# Side-chain replacements in a minibinder against a Cu/Zn superoxide dismutase

The starting design is a 63-residue minibinder that sits against strands and neighboring loops of a Cu/Zn superoxide dismutase from Gammaproteobacteria. Every structure and binding verdict here comes from computation, not from experiment.

Target sequence: MQSFRLTRSLMAISVFGVALATSGIARADDTVATSGDLEAAIGAYPGTQSKVNGNVEAEFEDGYVKIEYDLTGLEPNANGGLHIHSGTSCKDAEKVGGHYYAPKADGDYWKNANWVSDSKGEAHGSFQLISGLNRKDNLGHAVVVHASNGSRIGCGILEKE

Starting binder sequence: QDYDEDSIRIIFDEDDKKYTLFAKDADEAFKIAGIIRDELDVNVIIFFPNGQRIELTSEKNRQ

This is the structural model for those sequences.
Amino acid sequence: MQSFRLTRSLMAISVFGVALATSGIARADDTVATSGDLEAAIGAYPGTQSKVNGNVEAEFEDGYVKIEYDLTGLEPNANGGLHIHSGTSCKDAEKVGGHYYAPKADGDYWKNANWVSDSKGEAHGSFQLISGLNRKDNLGHAVVVHASNGSRIGCGILEKE
Amino acid sequence: QDYDEDSIRIIFDEDDKKYTLFAKDADEAFKIAGIIRDELDVNVIIFFPNGQRIELTSEKNRQ
Repeated sequence: MQSFRLTRSLMAISVFGVALATSGIARADDTVATSGDLEAAIGAYPGTQSKVNGNVEAEFEDGYVKIEYDLTGLEPNANGGLHIHSGTSCKDAEKVGGHYYAPKADGDYWKNANWVSDSKGEAHGSFQLISGLNRKDNLGHAVVVHASNGSRIGCGILEKE
Repeated sequence: QDYDEDSIRIIFDEDDKKYTLFAKDADEAFKIAGIIRDELDVNVIIFFPNGQRIELTSEKNRQ
């Protein structure tokens, strides 16, 4: 229990996962679990002035990944890539790397893994693919948002929820 | 090699009716699906030949 001197009302909202996180079990399971969710908060790609912002959730099960995205600040009425990259940093563009593939990847499964924006430059949706990589493999990896021309405009690190 | 699997399908429901359209490539599929989602305010699903499934969420169904 951390001392914020909060009213009982704030404590009654209960931090999701606090009941499990106050034991050592929740932390150990979260770092080694091969299925379940990871989440990335998307901001500008390092070194750019991009306004892209939002959230990406990745759900892993049995070699499948379902990616849900809620993004703003995109090019209106467009589409572009949304991919997991081999790098583990969004602080240095040189460390983001290329698309993240399993060692025995069969084909380009990041092809067509795209967001589709509306007239306000917002994109909401999901896609799923078979990568053969699980939640543990993806923990800490970068999610990159691409503009319609292929340039990298957004980045976020897949973390435990 | 199965060329029937090269068809890209765009699927949506409106007024309890299911519609299926076909697109010649991904660029067309994304454009058409985005227009349908926005003009009809419905979710739209795109199925690619390789088994990829993409869902566009409408403003109505986001909340």

The binder's fourth strand pairs with a target strand, with backbone hydrogen bonds from binder R53, E55 and T57 to target Q128, S126 and H124, respectively. Between these positions, binder I54 and L56 rest against target F127 and V116. The binder's first helix lies alongside, bringing F30 and R37 to the target surface, and loop residues E59 and R62 form salt bridges with target K120 and E122.

Each trial makes one replacement in the template, meaning the best design up to that point, and is judged against it.

## Trial 1. F30Y

Binder F30, in the first helix, lies against target N79, N112, N114 and V116. F30Y adds a hydroxyl to its ring. The predicted binding verdict is unfavorable, and the template stands.

Tyrosine gains a hydrogen bond to target N114 but loses touch with N112. Elsewhere, binder R37 and Q52 pick up contacts with target D118 and N112, respectively. The hydroxyl may shift the ring from its seat, at a cost these gains do not repay.

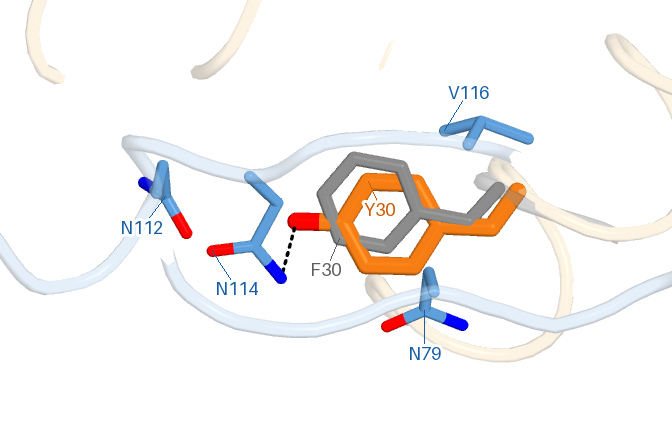
F30Y beside target N79, N112, N114 and V116, with the old side chain in gray, the new one in orange and target residues in blue. In every panel, a dashed line is a polar contact in that particular model; a bond that most other predictions lack is treated as absent in the text.

## Trial 2. F48L

Binder F48, in the third strand, touches target N112. F48L exchanges its ring for a smaller aliphatic group. The model shows essentially no change in binding, so F48 stays.

Leucine still reaches target N112, suggesting that this contact needs no ring. Binder I54 loses its contact with N112, and binder Q52 loses its hydrogen bonds to the backbone of target Y109 and K111, without evident cost.

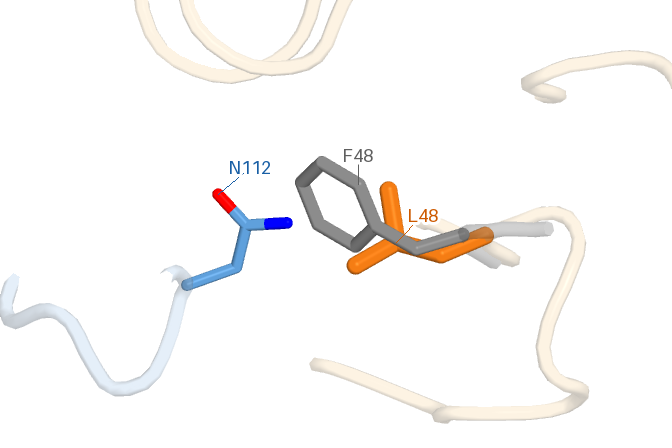
F48L next to target N112.

## Trial 3. G34W

Binder G34, in the first helix, only grazes target V116. G34W puts the largest side chain where there was none. This variant is expected to come out far behind the template and is dropped.

No reliable binding arrangement emerges, so new contacts cannot be assigned. The helix probably passes too close to the target here to leave room for an indole ring.

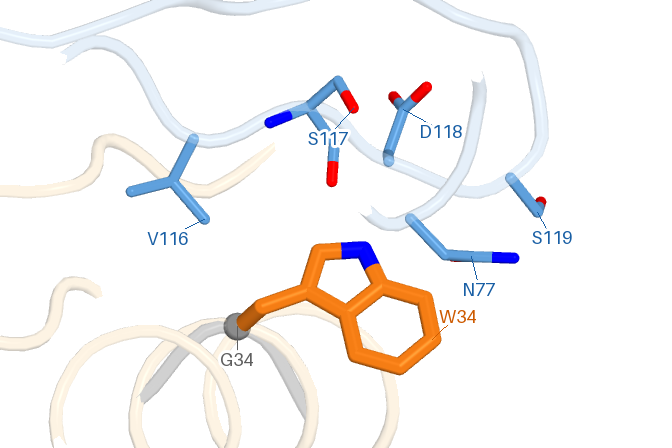
G34W laid onto the template's pose, near target N77, V116, S117, D118 and S119.

## Trial 4. I54W

Binder I54, in the pairing strand, sits against target N112 and F127. I54W introduces a broad, rigid ring system. For this replacement the computed verdict is strongly unfavorable, and I54 is retained.

The placement of the binder becomes too uncertain for contacts to be read. A plausible cause is that tryptophan cannot fit between the two proteins while their strands stay paired.

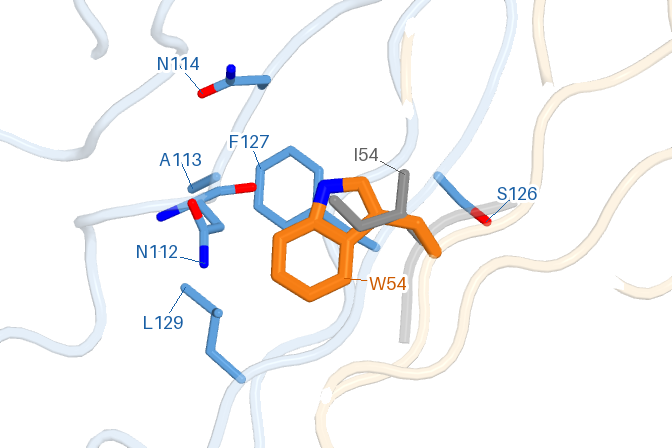
I54W among target N112, A113, N114, S126, F127 and L129.

## Trial 5. F30L

F30L removes the binder ring that spans target N79, N112, N114 and V116, while keeping the position hydrophobic. Predicted binding regresses from the template, which keeps F30.

Leucine holds on to target N79, N114 and V116 but does not reach N112. Tyrosine gives up the same contact, so phenylalanine may have the right size and shape to cover the whole patch. Its flat face can lie against asparagine amides as well as against valine.

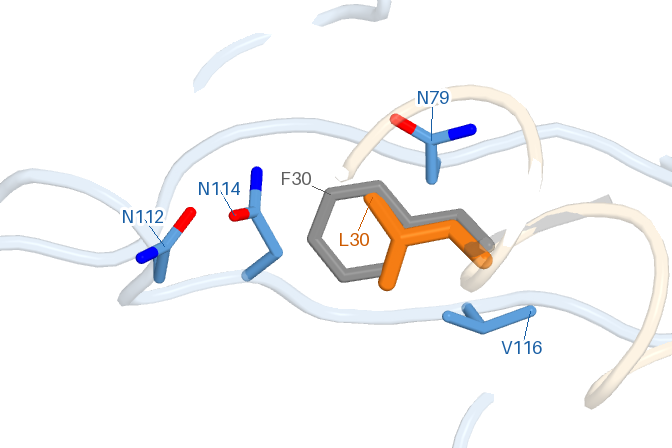
F30L with target N79, N112, N114 and V116.

## Trial 6. I54F

I54F places a phenyl ring where the binder's isoleucine meets target N112 and F127. By the prediction, it should fall behind the template, and it is set aside.

Phenylalanine keeps those contacts and adds target A113, while binder Q52 loses its hydrogen bond to the backbone of target K111. Touching more of the target does not ensure a better fit. As with tryptophan, though less severely, a rigid ring may crowd this site.

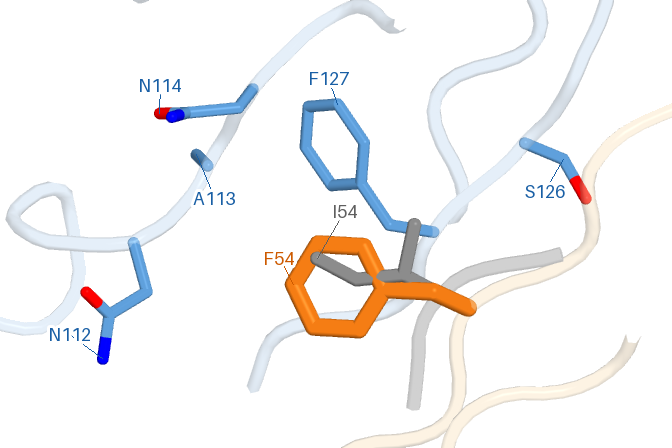
I54F among target N112, A113, N114, S126 and F127.

## Trial 7. I54M

I54M exchanges the branched binder side chain against target N112 and F127 for a longer, unbranched one. The modelled effect on binding is favorable, and this variant becomes the template.

Methionine stays against target F127 and trades N112 for N114. Its flexibility probably lets it follow a space that the aromatic rings fit poorly, and its sulfur is a good partner for a phenyl ring. The hydrogen bond from binder Q52 to target K111 disappears here too, so that loss alone is unlikely to explain the I54F result.

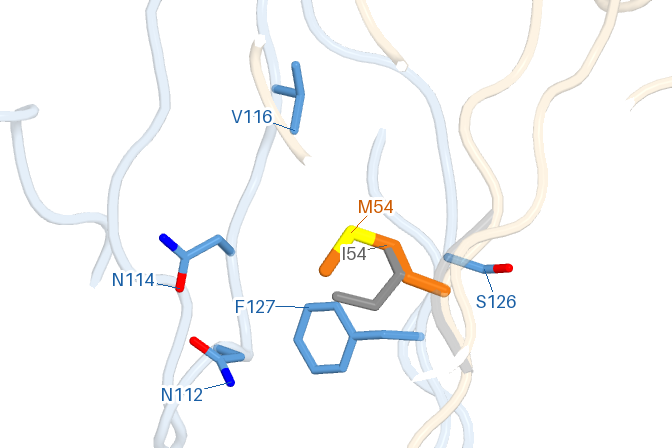
I54M, with the old binder laid onto the new pose, near target N112, N114, V116, S126 and F127.

## Trial 8. E59D

Binder E59, in the loop after the pairing strand, forms a salt bridge with target K120. E59D keeps the charge on a shorter side chain. Computed binding is about unchanged, and E59 remains.

Aspartate preserves the salt bridge but also sits near the like charge of target D118. Either acid appears able to serve the lysine, and the added repulsion has no clear effect.

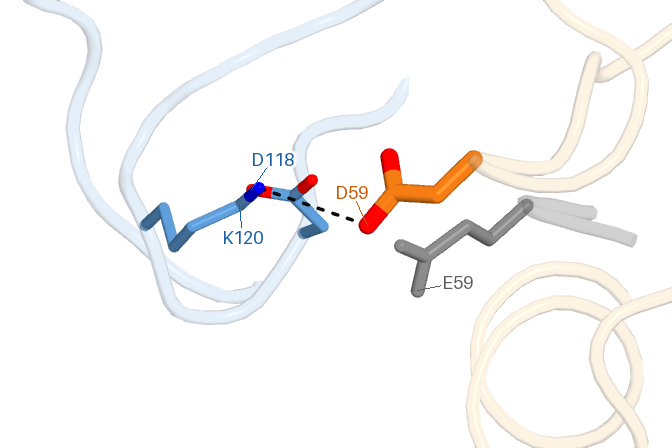
E59D near target D118 and K120.

## Trial 9. Q52N

In the current template, binder Q52 of the fourth strand hydrogen-bonds to the backbone of target Y109 and touches L129. Q52N shortens it by one methylene. The variant is expected to finish level with the template and is not carried forward.

Asparagine keeps the contact with target L129 but loses the hydrogen bond. That bond probably contributes little, as is common when water can supply an equivalent partner.

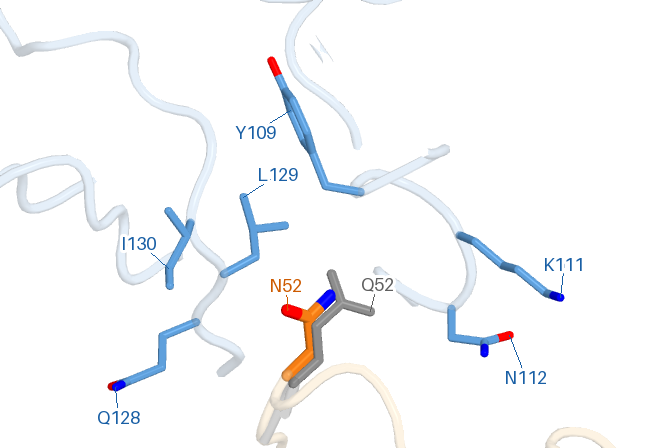
Q52N near target Y109, K111, N112, Q128 and L129.

## Trial 10. Q52L

Q52L puts a nonpolar side chain in place of the binder amide that bonds to the target Y109 backbone and borders L129. The predicted verdict is favorable, and the template now carries both I54M and Q52L.

Leucine gives up the hydrogen bond and nestles against target N112, F127 and L129. Asparagine loses the same bond with no benefit, so the gain likely comes from covering hydrophobic surface. Binder L52 and M54 now both meet target F127.

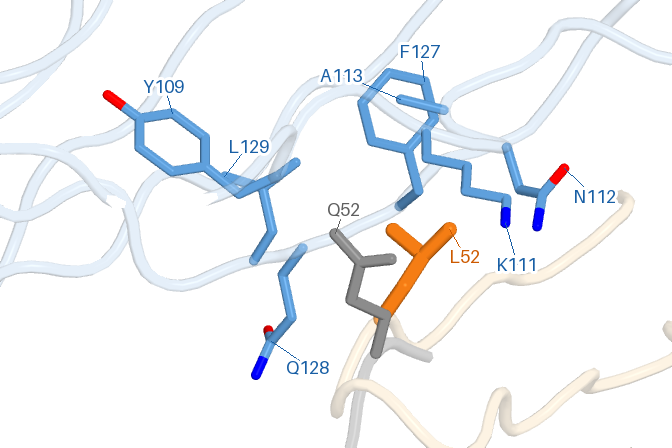
Q52L among target Y109, K111, N112, F127 and L129.

## Trial 11. T57I

Binder T57 pairs with target H124 through the backbone and also rests against that residue. T57I keeps the β-branching but removes the hydroxyl. The computation finds no real change in binding, so T57 is kept.

Isoleucine makes the same contacts. Both residues suit a strand, and the hydroxyl appears dispensable for the pairing.

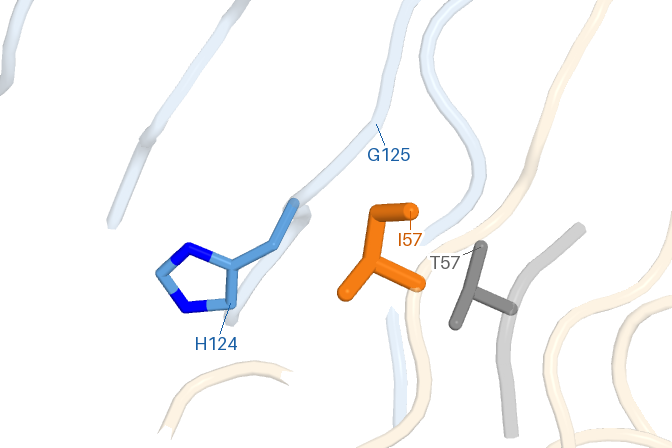
T57I beside target H124 and G125.

## Trial 12. R53F

Binder R53 meets target Q128 through backbone hydrogen bonding. R53F exchanges its charged side chain for an aromatic one. In the model the variant comes out even with the template, which is left as it is.

The backbone pairing persists, and the ring now leans on target Q128. Side chains alternate faces along a strand, so this one points away from the patch that binder L52 and M54 occupy, which may be why the extra contact brings little.

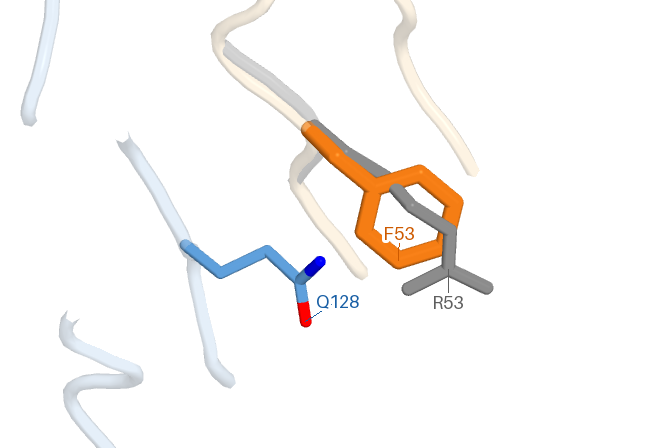
R53F next to target Q128.

## Trial 13. R37Y

Binder R37, in the first helix, hydrogen-bonds to the backbone of target V116 and S117. R37Y substitutes an uncharged phenol. The computed binding verdict is unfavorable, and R37 is retained.

Tyrosine loses those bonds, instead touching target D118 and bonding to the backbone of H124. Binder D38 gains a hydrogen bond to the backbone of target S119 but presses against the like-charged D118, and binder R62 loses its salt bridge with target E122. The new bonds seem a poor substitute for those of arginine, whose guanidinium suits backbone carbonyls.

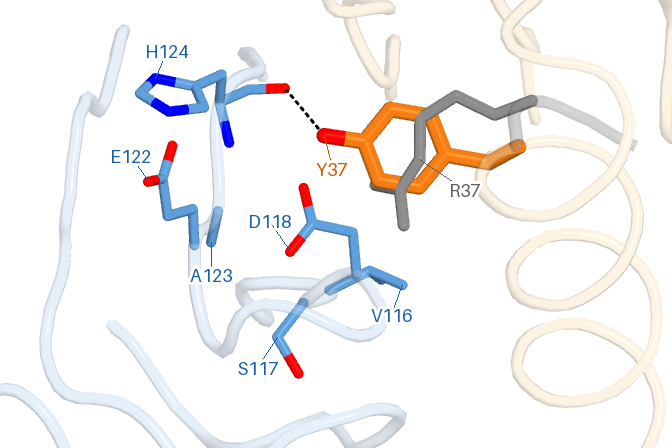
R37Y near target V116, S117, D118, E122 and H124.

## Trial 14. R37E

R37E reverses the charge of the binder side chain that bonds to the backbone of target V116 and S117. The result is a predicted step back from the template, and the replacement is discarded.

Glutamate cannot donate hydrogen bonds to carbonyls, and it merely brushes target D118. As with tyrosine, binder D38 contacts target D118 and S119, and the bridge from binder R62 to target E122 is lost. Extra negative charge near D118 may add to the penalty.

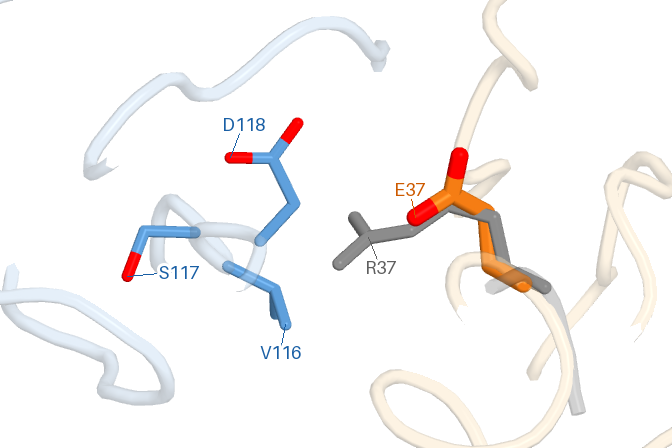
R37E near target V116, S117 and D118.

## Trial 15. R37S

R37S puts a short, neutral side chain in place of the binder arginine that reaches the backbone of target V116 and S117. It is expected to trail the template, so R37 stays.

Serine makes no lasting contact with the target. Binder D38 again meets target D118 and S119, but the salt bridge of binder R62 survives. Neither losing that bridge nor adding an acid is therefore needed for the decline. The likelier causes, shared by tyrosine, glutamate and serine, are the loss of arginine's hydrogen bonds and the approach of D38 to a like charge.

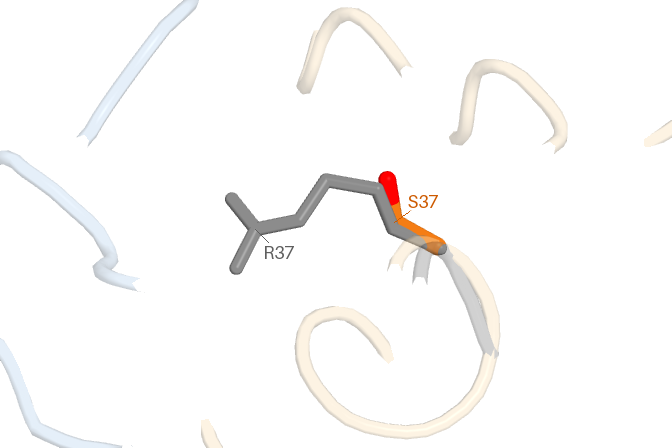
R37S, with the old binder laid onto the new pose and no target residue close enough to be drawn.

## Trial 16. R53V

R53V installs a small β-branched residue where binder R53 pairs with the backbone of target Q128. The predicted effect on binding is neutral, and the template is unchanged.

Valine maintains the pairing and adds no other contact. Arginine's length and charge both appear unnecessary here.

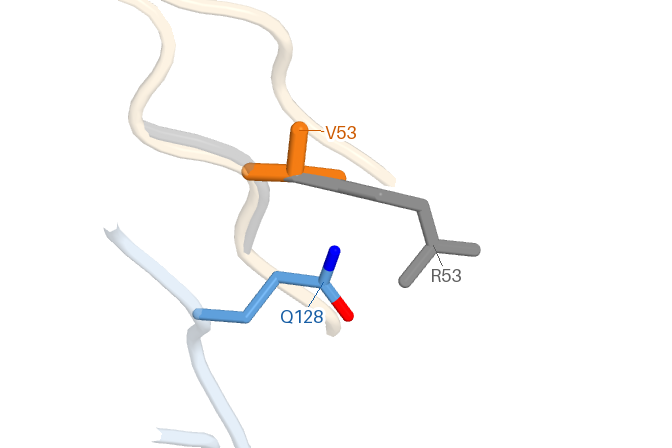
R53V next to target Q128.

## Trial 17. R53H

R53H places an imidazole on the binder residue whose backbone bonds to target Q128. Modelled binding stays about where it was, and R53 is kept.

Histidine preserves the pairing and rests against target Q128, as phenylalanine does. The similar results for such different side chains suggest that this position contributes mainly through its backbone.

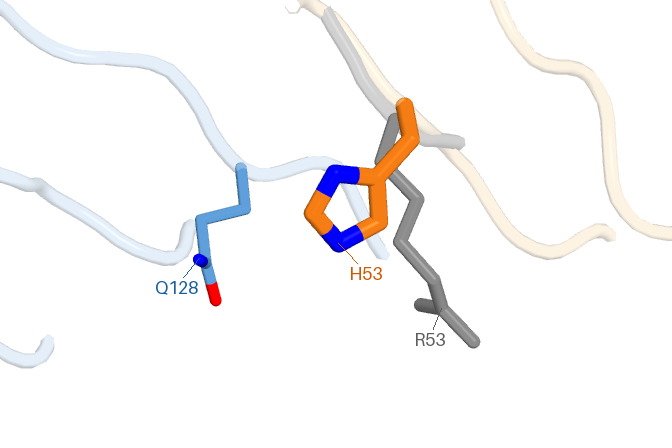
R53H next to target Q128.

## The final design

The best design overall carries I54M and Q52L. It is predicted to bind far better than the starting design, and its interface is modelled with confidence.

Final binder sequence: QDYDEDSIRIIFDEDDKKYTLFAKDADEAFKIAGIIRDELDVNVIIFFPNGLRMELTSEKNRQ

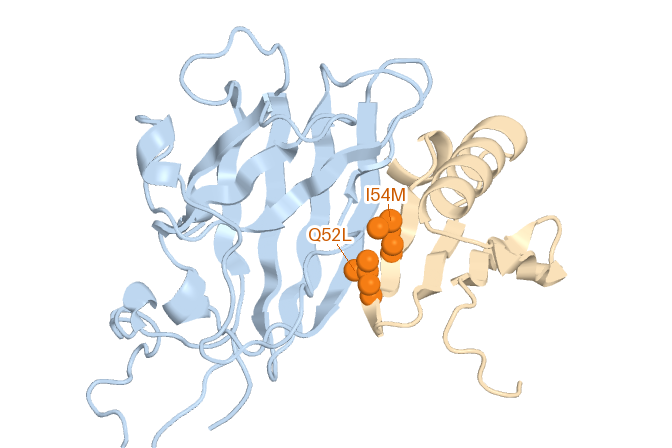
The whole final complex, with the target in pale blue, the binder in pale orange and the side chains changed by Q52L and I54M as orange spheres.

## What this target wants from a binder

The predictions favor a binder strand that pairs with target H124, S126 and Q128 and presents nonpolar, non-aromatic side chains to the neighboring patch. Leucine at binder position 52 covers target N112, F127 and L129, and flexible methionine at 54 fits against target N114 and F127. Binder L56 adds contact with target V116, though it is untested.

On the helix, the predictions favor phenylalanine at binder position 30, spanning target N79, N112, N114 and V116, and arginine at 37, bonding to the backbone of target V116 and S117. There is more latitude elsewhere in the binder: position 48 accepts phenylalanine or leucine, 53 varied side chains, 57 threonine or isoleucine, and 59 either acid opposite target K120.

The computed results argue against tryptophan in place of binder G34, aromatic rings at 54, tyrosine or leucine at 30, and any exchange at 37 that gives up arginine's hydrogen bonds.